Designing a nanobody against a DUSAM domain-containing protein

The target is a DUSAM domain-containing protein from Archangiaceae.

Target sequence: MDDRQQLAALALRVQQGYALELADDLRALLRRTAPTAALSEAETEEALKNPEGAEALMGMILSRFREAQSRFLHSMYRMTSLRDAGDLEGARQQMRDVLAVELVPQYRRMAEEQLRGLDGPAPES

Starting nanobody, numbered sequentially along the chain: QVQLQESGGGLVQPGGSLRLSCAASGSTSSINLMGWYRQPPGKQREWVATIFSDGIISYADSVKGRFAISRDNAKNTVYLQMNDLKPEDTAVYYCNALGDGKMSWGQGTQVTVSS

Computed backbone of the complex, before any changes:
């Protein structure tokens, strides 16, 4: 059972016209998921003051993950193509470009893992 | 190590449909994402669709509304339902998976849409 899957399903229902109810289970879900999207406790609690804020927070969380996933996918494709062509520094730059803008901790860690995998025993000039 | 096996490619007329399958085996518990790329004749491989382990799905603009990716978690299998196929969809379709920092690729399955 994935909290983000629950949040995405709820966002779809709200988009289809269902009213968002800011009950304790939704508050808990948003408190659990917001930090995984690099949102602070203060930002989360401010948003939870009313249903409109909670809906905006839900959208922000999902948008950050959607953007992180898209950015990582496209950078992985470019990195792989560059590595296959022998351009190891260009391949490293693709992951550095992710880390320059990415806030979502999971996707920062994934980009760091890819960079470590590209670091060979011999330095490039 | 993750091994990937595609199936479901073939020859189809414009406007037709195909369903591709990709079964993952091996070290499947750490897969972060699975998806589909395609390589049209004489062109570079291009991204088509991805499903992440948390269930979030993303599509390339060129297939949005016509293709649907799905996953059977019990079988570690992803599917690509391709509807309203066009000659420009002709390509070798590759399944991929990212797990333990490593991208794995299938051998590909040919999809041919006759004009």
């Amino acid at each position: 059972m994935d909290d983000r899957q629950q949040l995405a399903a709820l966002a779809l229902r709200v988009q289809q016209g269902y009213a968002l109810e800011l009950a304790d289970d939704l508050r808990a879900l948003l408190r659990r998921t917001a930090p995984t999207a690099a949102l602070s406790e203060a930002e989360t609690e401010e948003a939870l003051k009313n249903p409109e804020g909670a809906e905006a927070l839900m959208g922000m969380i999902l948008s950050r993950f959607r953007e992180a996933q898209s950015r990582f996918l496209h950078s992985m494709y470019r990195m792989t193509s560059l590595r296959d062509a022998g351009d190891l520094e260009g391949a490293r730059q693709q992951m550095r470009d992710v880390l320059a803008v990415e806030l979502v901790p999971q996707y920062r860690r994934m980009a760091e893992e890819q960079l470590r995998g590209l670091d060979g025993p011999a330095p490039e000039s | 190590q993750v091994q990937l096996q595609e199936s479901g490619g073939g020859l189809v007329q414009p406007g037709g449909s195909l369903r591709l399958s990709c079964a993952a085996s091996g070290s499947t518990s750490s897969i972060n994402l699975m998806g589909w790329y395609r390589q049209p004749p004489g062109k570079q491989r291009e991204w088509v669709a991805t499903i992440f382990s948390d269930g979030i799905i993303s599509y390339a603009d060129s297939v949005k509304g016509r293709f649907a990716i799905s996953r059977d978690n019990a079988k570690n299998t992803v599917y690509l339902q391709m509807n309203d196929l066009k000659p420009e969809d002709t390509a070798v379709y590759y399944c991929n998976a990212l797990g333990d920092g490593k991208m794995s690729w299938g051998q590909g399955t040919q999809v041919t849409v006759s004009s």

All structures and binding effects described here are computational predictions, not measurements.

1. We begin with G55V+I56R in the nanobody's CDR2, and the pair is computed to be unfavorable. In the starting design, G55 only grazes the target's Q5, while I56 rests against the target's Q69. The variant cannot be placed reliably, so we have no new contacts to read. Valine may restrict a turn that needs glycine's flexibility, or arginine may bring positive charge too near the target's R66. We keep the starting design.

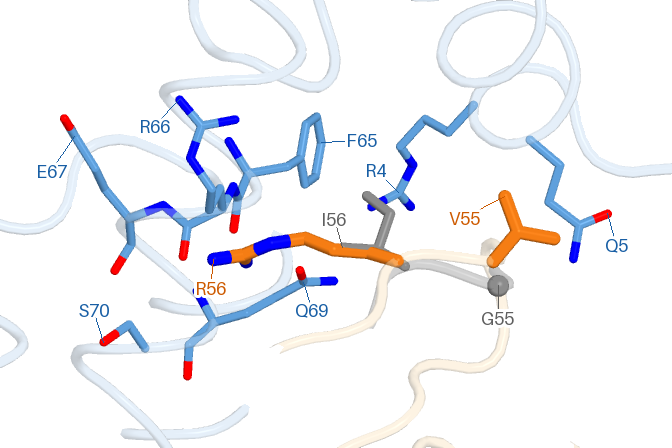
G55V+I56R is laid onto the earlier design's pose near target residues Q5, R66 and Q69, with old side chains in gray, new ones in orange and the target's residues in blue. Each close-up shows one of several predicted models, with close polar atoms joined by dashes; some don't hold up in repeat predictions, and the text doesn't count them.

2. Staying in CDR2, D54F+G55D is computed to be strongly unfavorable. The nanobody's D54 forms a salt bridge with the target's R4, which phenylalanine cannot do. An aspartate now sits one position along, but moving a charge also changes where it points, and the glycine is lost again. No dependable binding arrangement emerges, and we set both changes aside.

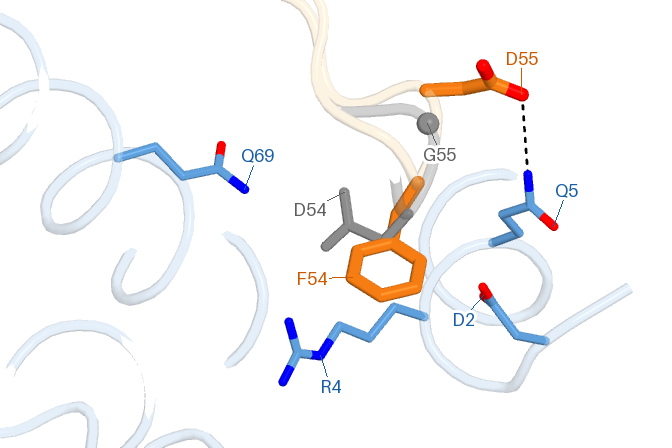
D54F+G55D is shown with target residues D2, R4, Q5 and Q69.

3. F52P+D54E, in the same loop, is also computed to be unfavorable. The starting F52 lays its ring against the target's Q69, L73 and Y107. Proline offers much less surface and constrains the backbone, while glutamate keeps the charge of D54 but holds it farther out. Either could disturb the fit, and the resulting model is too uncertain to say which. The starting design stands.

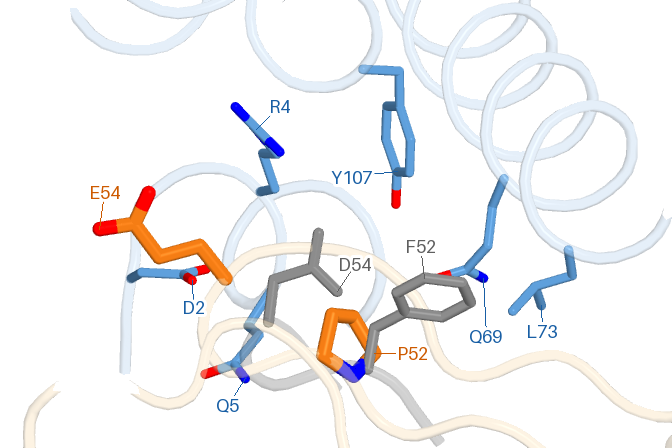
F52P+D54E is shown with target residues R4, Q69, L73 and Y107.

4. Now we move to CDR3, where L98Y+G101S is computed to be strongly favorable. The nanobody's L98 packs against the target's F72; tyrosine keeps that contact, reaches M76 and M110 as well, and hydrogen bonds to Q114. At position 101, serine preserves the backbone hydrogen bond that glycine makes to the target's Q114 and adds a hydrogen bond to E113. A broad ring suits a patch of phenylalanine and methionines, and a small hydroxyl suits the polar edge beside it. Both plausibly contribute, and we carry them forward as the best design so far.

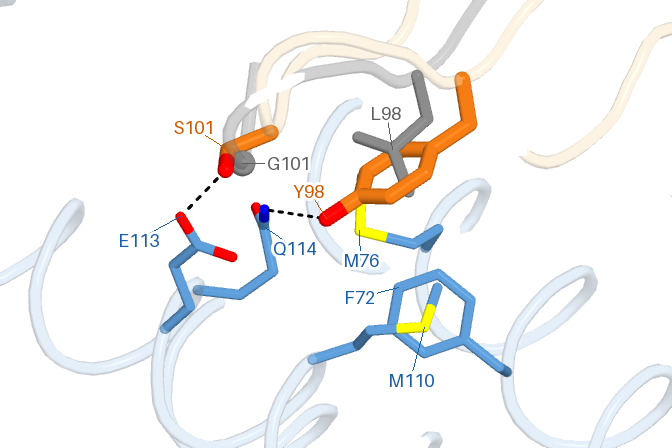
L98Y+G101S is shown with target residues F72, M76, M110, E113 and Q114.

5. For I56F in CDR2 with M103L in CDR3, written I56F+M103L, the computed effect is about neutral. F56 lies against the target's R66 and Q69, as isoleucine does in the best design so far, and L103 takes over methionine's contact with the target's M76. Nearby, the nanobody's L33 trades the target's L73 for F72 and M76, and its Y37 picks up T80, while its W47 loses H74 and its Y98 loses M76. This looks like packing being redistributed without net gain, and we keep design 4.

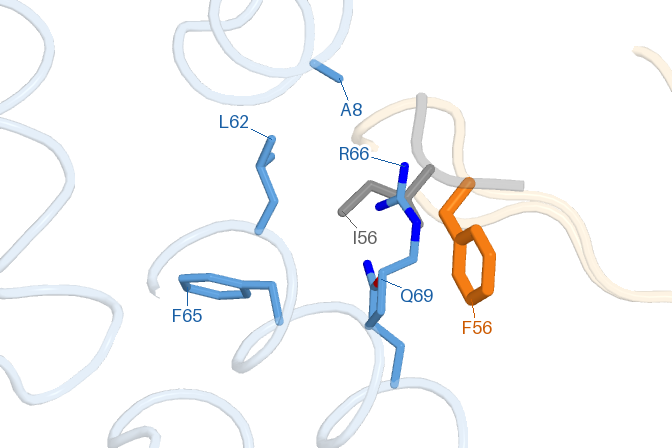
I56F is shown with target residues F65, R66 and Q69.

6. Back in CDR2, S53N+S58L is computed to be favorable. Position 53 hydrogen bonds to the target's Q5 through its backbone, with either side chain. The visible difference is at 58, where serine has no lasting contact and leucine reaches the target's R66 and S70. Even a charged residue like arginine has a hydrocarbon stretch that leucine can lean on. That added packing is the likelier explanation, although the changes are not tested apart and the nanobody's N32 loosens from the target's M110. This becomes the best design so far.

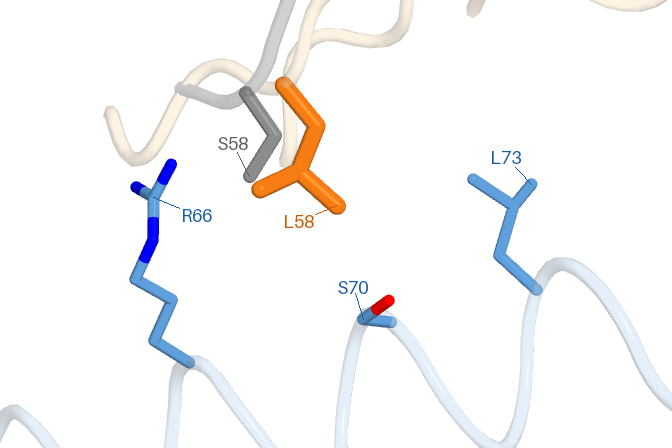
S58L is shown with target residues R66, S70 and L73.

7. On that background, the CDR2 pair D54G+I56Y is computed to be strongly unfavorable. By now D54 both pairs with the target's R4 and hydrogen bonds to its Q69, and glycine has no side chain for either job. Tyrosine replaces the isoleucine resting on Q69. We get no trustworthy model of the complex, but since a ring at 56 is tolerated in design 5, suspicion falls more on the missing aspartate. We stay with design 6.

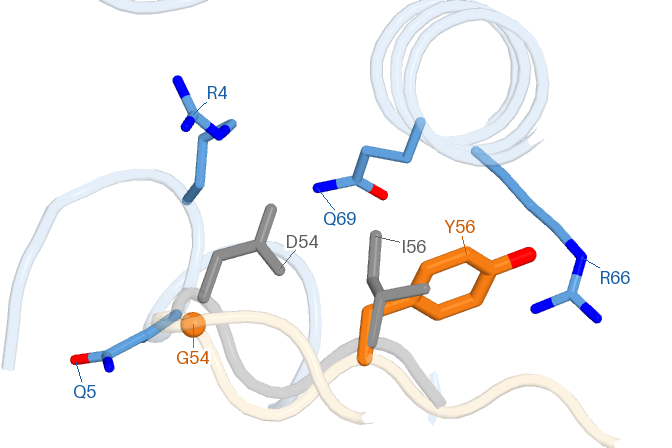
D54G+I56Y is laid onto the earlier design's pose near target residues R4, Q5, R66 and Q69.

8. Next comes F52H+L58Y+Y98Q+K102I, spanning CDR2 and CDR3, and it is computed to be strongly unfavorable. Histidine puts a smaller, more polar ring where F52 meets the target's Q69, and tyrosine adds bulk where L58 meets R66 and S70. Glutamine removes the ring that covers the target's F72, M76 and M110, while the nanobody's K102 has no persistent contact to lose. With several packing positions altered and no reliable placement, we cannot single out a cause, and none of the changes is kept.

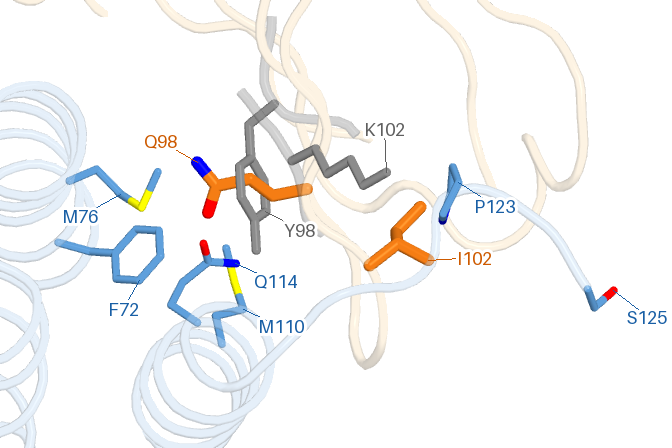
Y98Q+K102I is shown with target residues F72, M76, M110 and Q114.

9. N32R+F52N+N53K+K102S touches all three loops and is computed to be strongly unfavorable. Some of the new contacts look attractive. In CDR1, N32 only brushes the target's Q106, Y107 and M110, whereas arginine packs against M110 and forms a salt bridge with E113. N52 stays against the target's Q69 and hydrogen bonds to it, and S102, like the lysine before it, makes no lasting contact.

But K53, while keeping the backbone bond to the target's Q5, brings a positive charge close to R4. The nanobody's D54 loses its hydrogen bond to Q69 and approaches the target's negative D2. Its I56 slides from Q69 to R66, and its L33 now touches Q69. Like-charge repulsion and a disturbed CDR2 probably outweigh the new salt bridge, so design 6 remains the best design so far.

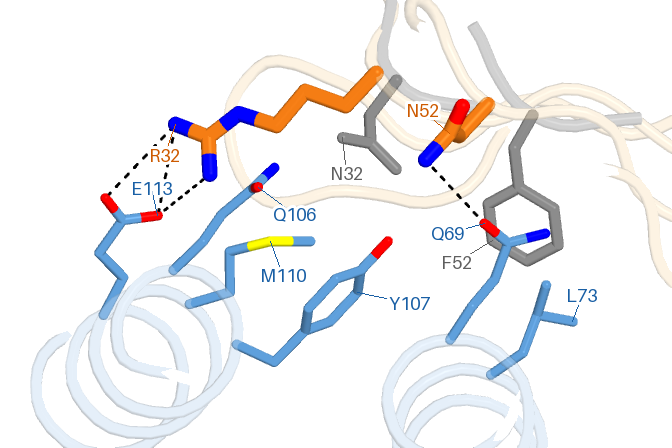
N32R+F52N is shown with target residues Q69, L73, M110 and E113.

10. With D54Y+S101A, one change in CDR2 and one in CDR3, the result is again computed to be strongly unfavorable. Tyrosine puts a large neutral ring in place of the carboxylate that engages the target's R4 and Q69. Alanine lacks the hydroxyl that serine can offer the target's E113, although its backbone could in principle still reach Q114. The complex is too uncertain to inspect; a reasonable inference is that polar contacts suffer in both loops at once. We discard the pair.

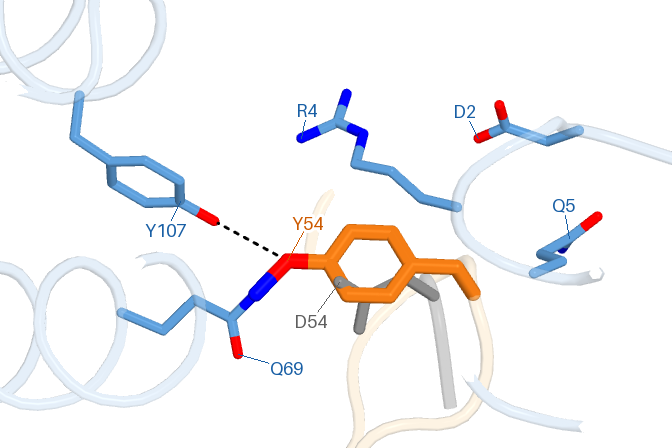
D54Y is shown with target residues R4, Q5, Q69 and Y107.

11. T50R+F52Y+L58F+S101L enlarges side chains in CDR2 and CDR3, and is computed to be strongly unfavorable. The nanobody's T50 sits against the target's L73, a nonpolar neighbor poorly suited to a long, charged arginine. Tyrosine adds a hydroxyl to the ring beside the target's Q69, phenylalanine needs more room at R66 and S70, and leucine cannot replace serine's hydrogen bond to E113. Crowding or buried charge could be responsible, but no credible arrangement is found to check this against. We keep design 6.

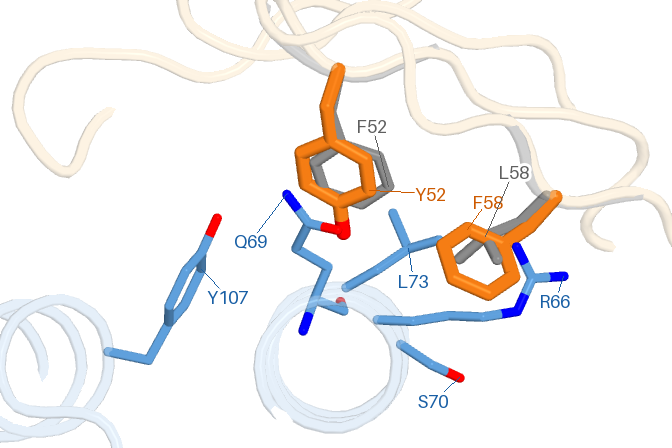
F52Y+L58F is laid onto the earlier design's pose near target residues R66, Q69, S70 and L73.

12. Two leucines in CDR2, D54L+I56L, are computed to be strongly unfavorable. At 56, which lies against the target's Q69, this only moves a branch in the side chain. At 54, leucine has roughly the shape of aspartate but can make neither its salt bridge to the target's R4 nor its hydrogen bond to Q69. The variant has no reliable placement, so we can only infer that the lost polarity matters more. Neither change goes forward.

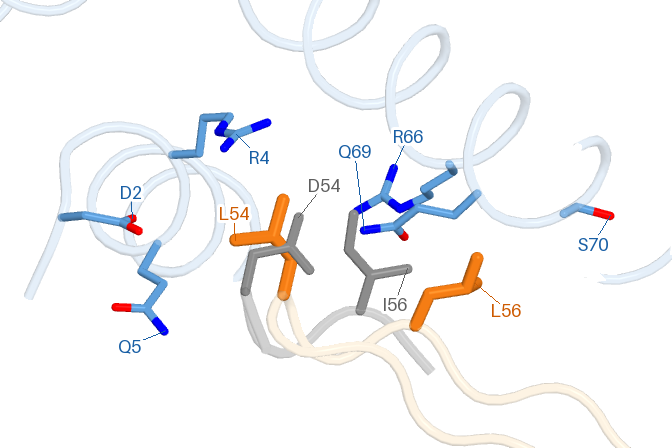
D54L+I56L is shown with target residues R4, Q5, R66 and Q69.

13. T50K+M103F, in CDR2 and CDR3, is likewise computed to be strongly unfavorable. Lysine places a charge where threonine meets the target's L73, echoing the arginine of design 11. Phenylalanine puts a rigid ring where flexible methionine meets the target's M76. Leucine is tolerated at 103 in design 5, but a ring may not be, and without a dependable model either change could be responsible. Design 6 stays.

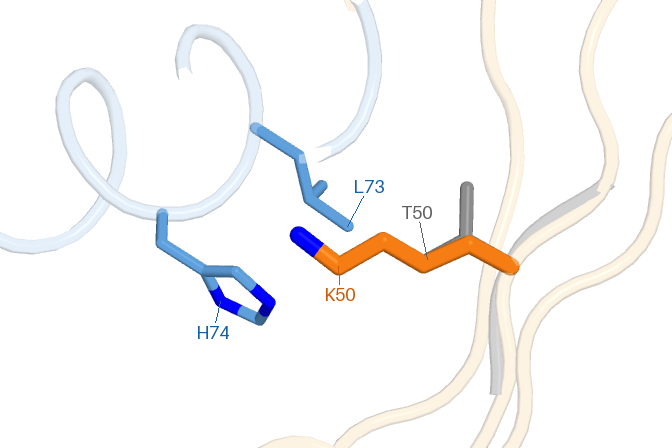
T50K is laid onto the earlier design's pose near target residues L73 and H74.

14. We turn to L33F+Y98N, in CDR1 and CDR3, which is computed to be about neutral. The nanobody's L33 touches the target's L73, and phenylalanine extends that contact to F72. Meanwhile, asparagine at 98 only skims the target's F72, M76 and M110, and gives up tyrosine's hydrogen bond to Q114. A gain at 33 may be offsetting a loss at 98, since both face the same hydrophobic patch. We hold on to design 6.

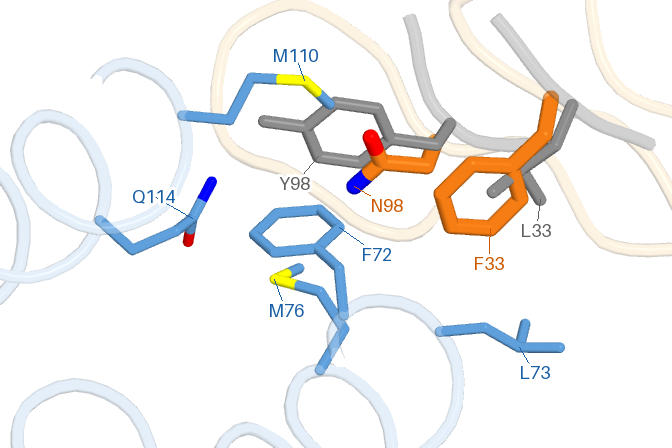
L33F+Y98N is shown with target residues F72, L73, M76, M110 and Q114.

15. L33F+I56F+Y98F+K102R, spread across the three loops, is computed to be favorable. F33 again covers the target's F72 and L73, and this time position 98 keeps a ring against F72, M76 and M110. F56 touches the target's R66 as well as Q69, where isoleucine in design 6 packs only on Q69. R102, like lysine, finds no steady partner.

Notice that the gain comes despite losing the hydrogen bond from 98 to the target's Q114 and the salt bridge from the nanobody's D54 to R4. Neither appears essential here. Broader aromatic packing is a plausible reason for the improvement, though no single change is isolated. All four go forward in the best design so far.

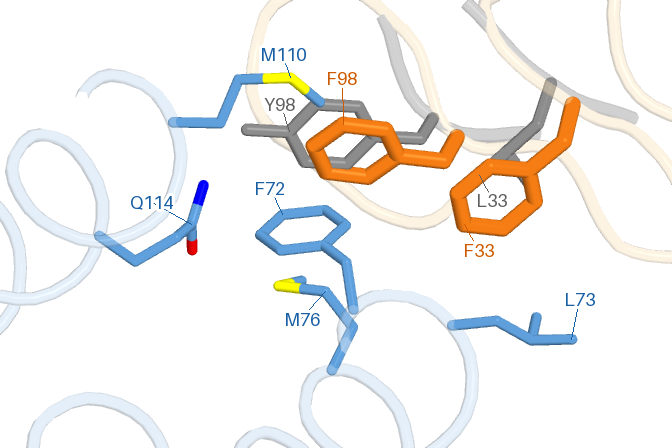
L33F+Y98F is shown with target residues F72, L73, M76 and M110.

16. From there, F33I+F52N+D54E+R102S, again in all three loops, is computed to be strongly unfavorable. It removes the ring at 33 that lies on the target's F72 and L73, and the ring at 52 that lies on Q69 and L73. It also lengthens D54, the hydrogen-bond partner of the target's Q69, while R102 has no stable contact to give up. The prediction settles on no clear arrangement. Thinner packing and a misplaced carboxylate are both candidates, and we keep design 15.

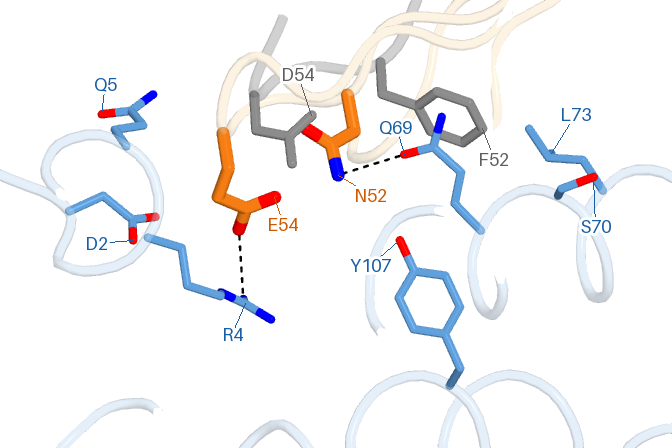
F52N+D54E is shown with target residues R4, Q69, L73 and Y107.

17. D54K+R102Y, in CDR2 and CDR3, is computed to be strongly unfavorable. Lysine gives up aspartate's hydrogen bond to the target's Q69 and only grazes D2, while Y102 makes just a glancing contact with the target's R83. The nanobody's F52 loses the target's L73. Its S101 loses the hydrogen bond to E113 and the backbone bond to Q114, making a different hydrogen bond to Q114 instead. Reversing the charge at 54, near the target's R4, may unsettle the wider interface, though Y102 could also disturb its neighbor S101. We keep neither change.

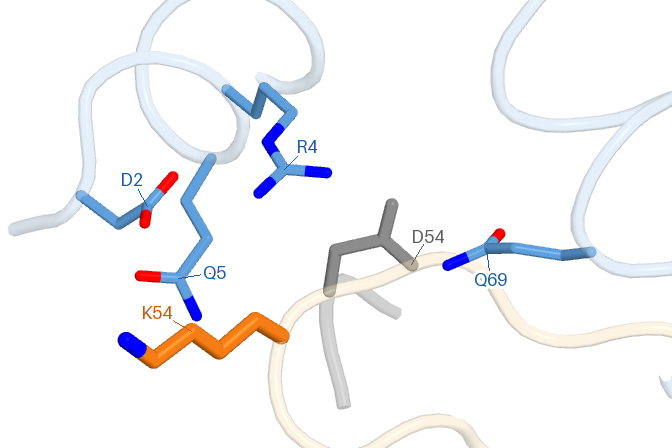
D54K is shown with target residues D2, R4, Q5 and Q69.

The best design overall is design 15, which differs from the start by L33F+S53N+I56F+S58L+L98F+G101S+K102R. Together these changes are computed to be strongly favorable, and the interface is predicted with confidence.

Final sequence: QVQLQESGGGLVQPGGSLRLSCAASGSTSSINFMGWYRQPPGKQREWVATIFNDGFILYADSVKGRFAISRDNAKNTVYLQMNDLKPEDTAVYYCNAFGDSRMSWGQGTQVTVSS

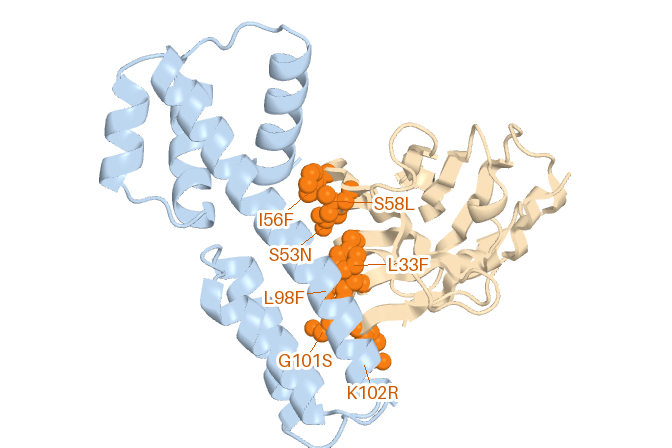
The whole final complex is shown with the target in pale blue, the nanobody in pale orange and the side chains that differ from the start as orange spheres.

So what does this target want? The predictions favor broad nonpolar coverage of its helical surface at F72, L73, M76 and M110. The nanobody supplies this with rings at 33, 52 and 98, a compact, uncharged T50, and a flexible M103. Its framework helps too, with W47 against the target's L73 and H74, and Y37 and W105 against Y77. Hydrophobic side chains at nanobody positions 56 and 58 extend the packing to the target's R66, Q69 and S70.

At the edges, the predictions favor short polar side chains: aspartate at 54, hydrogen bonding to the target's Q69, and serine at 101, engaging E113 while its backbone bonds to Q114. Every design that replaces D54 or F52 is computed to be unfavorable, even with glutamate or tyrosine, although each carries other changes as well. With the same caution, the predictions argue against long positive side chains at 50, positive charge at 53 or 54 near the target's R4, replacing G55, and swapping S101 for a nonpolar residue.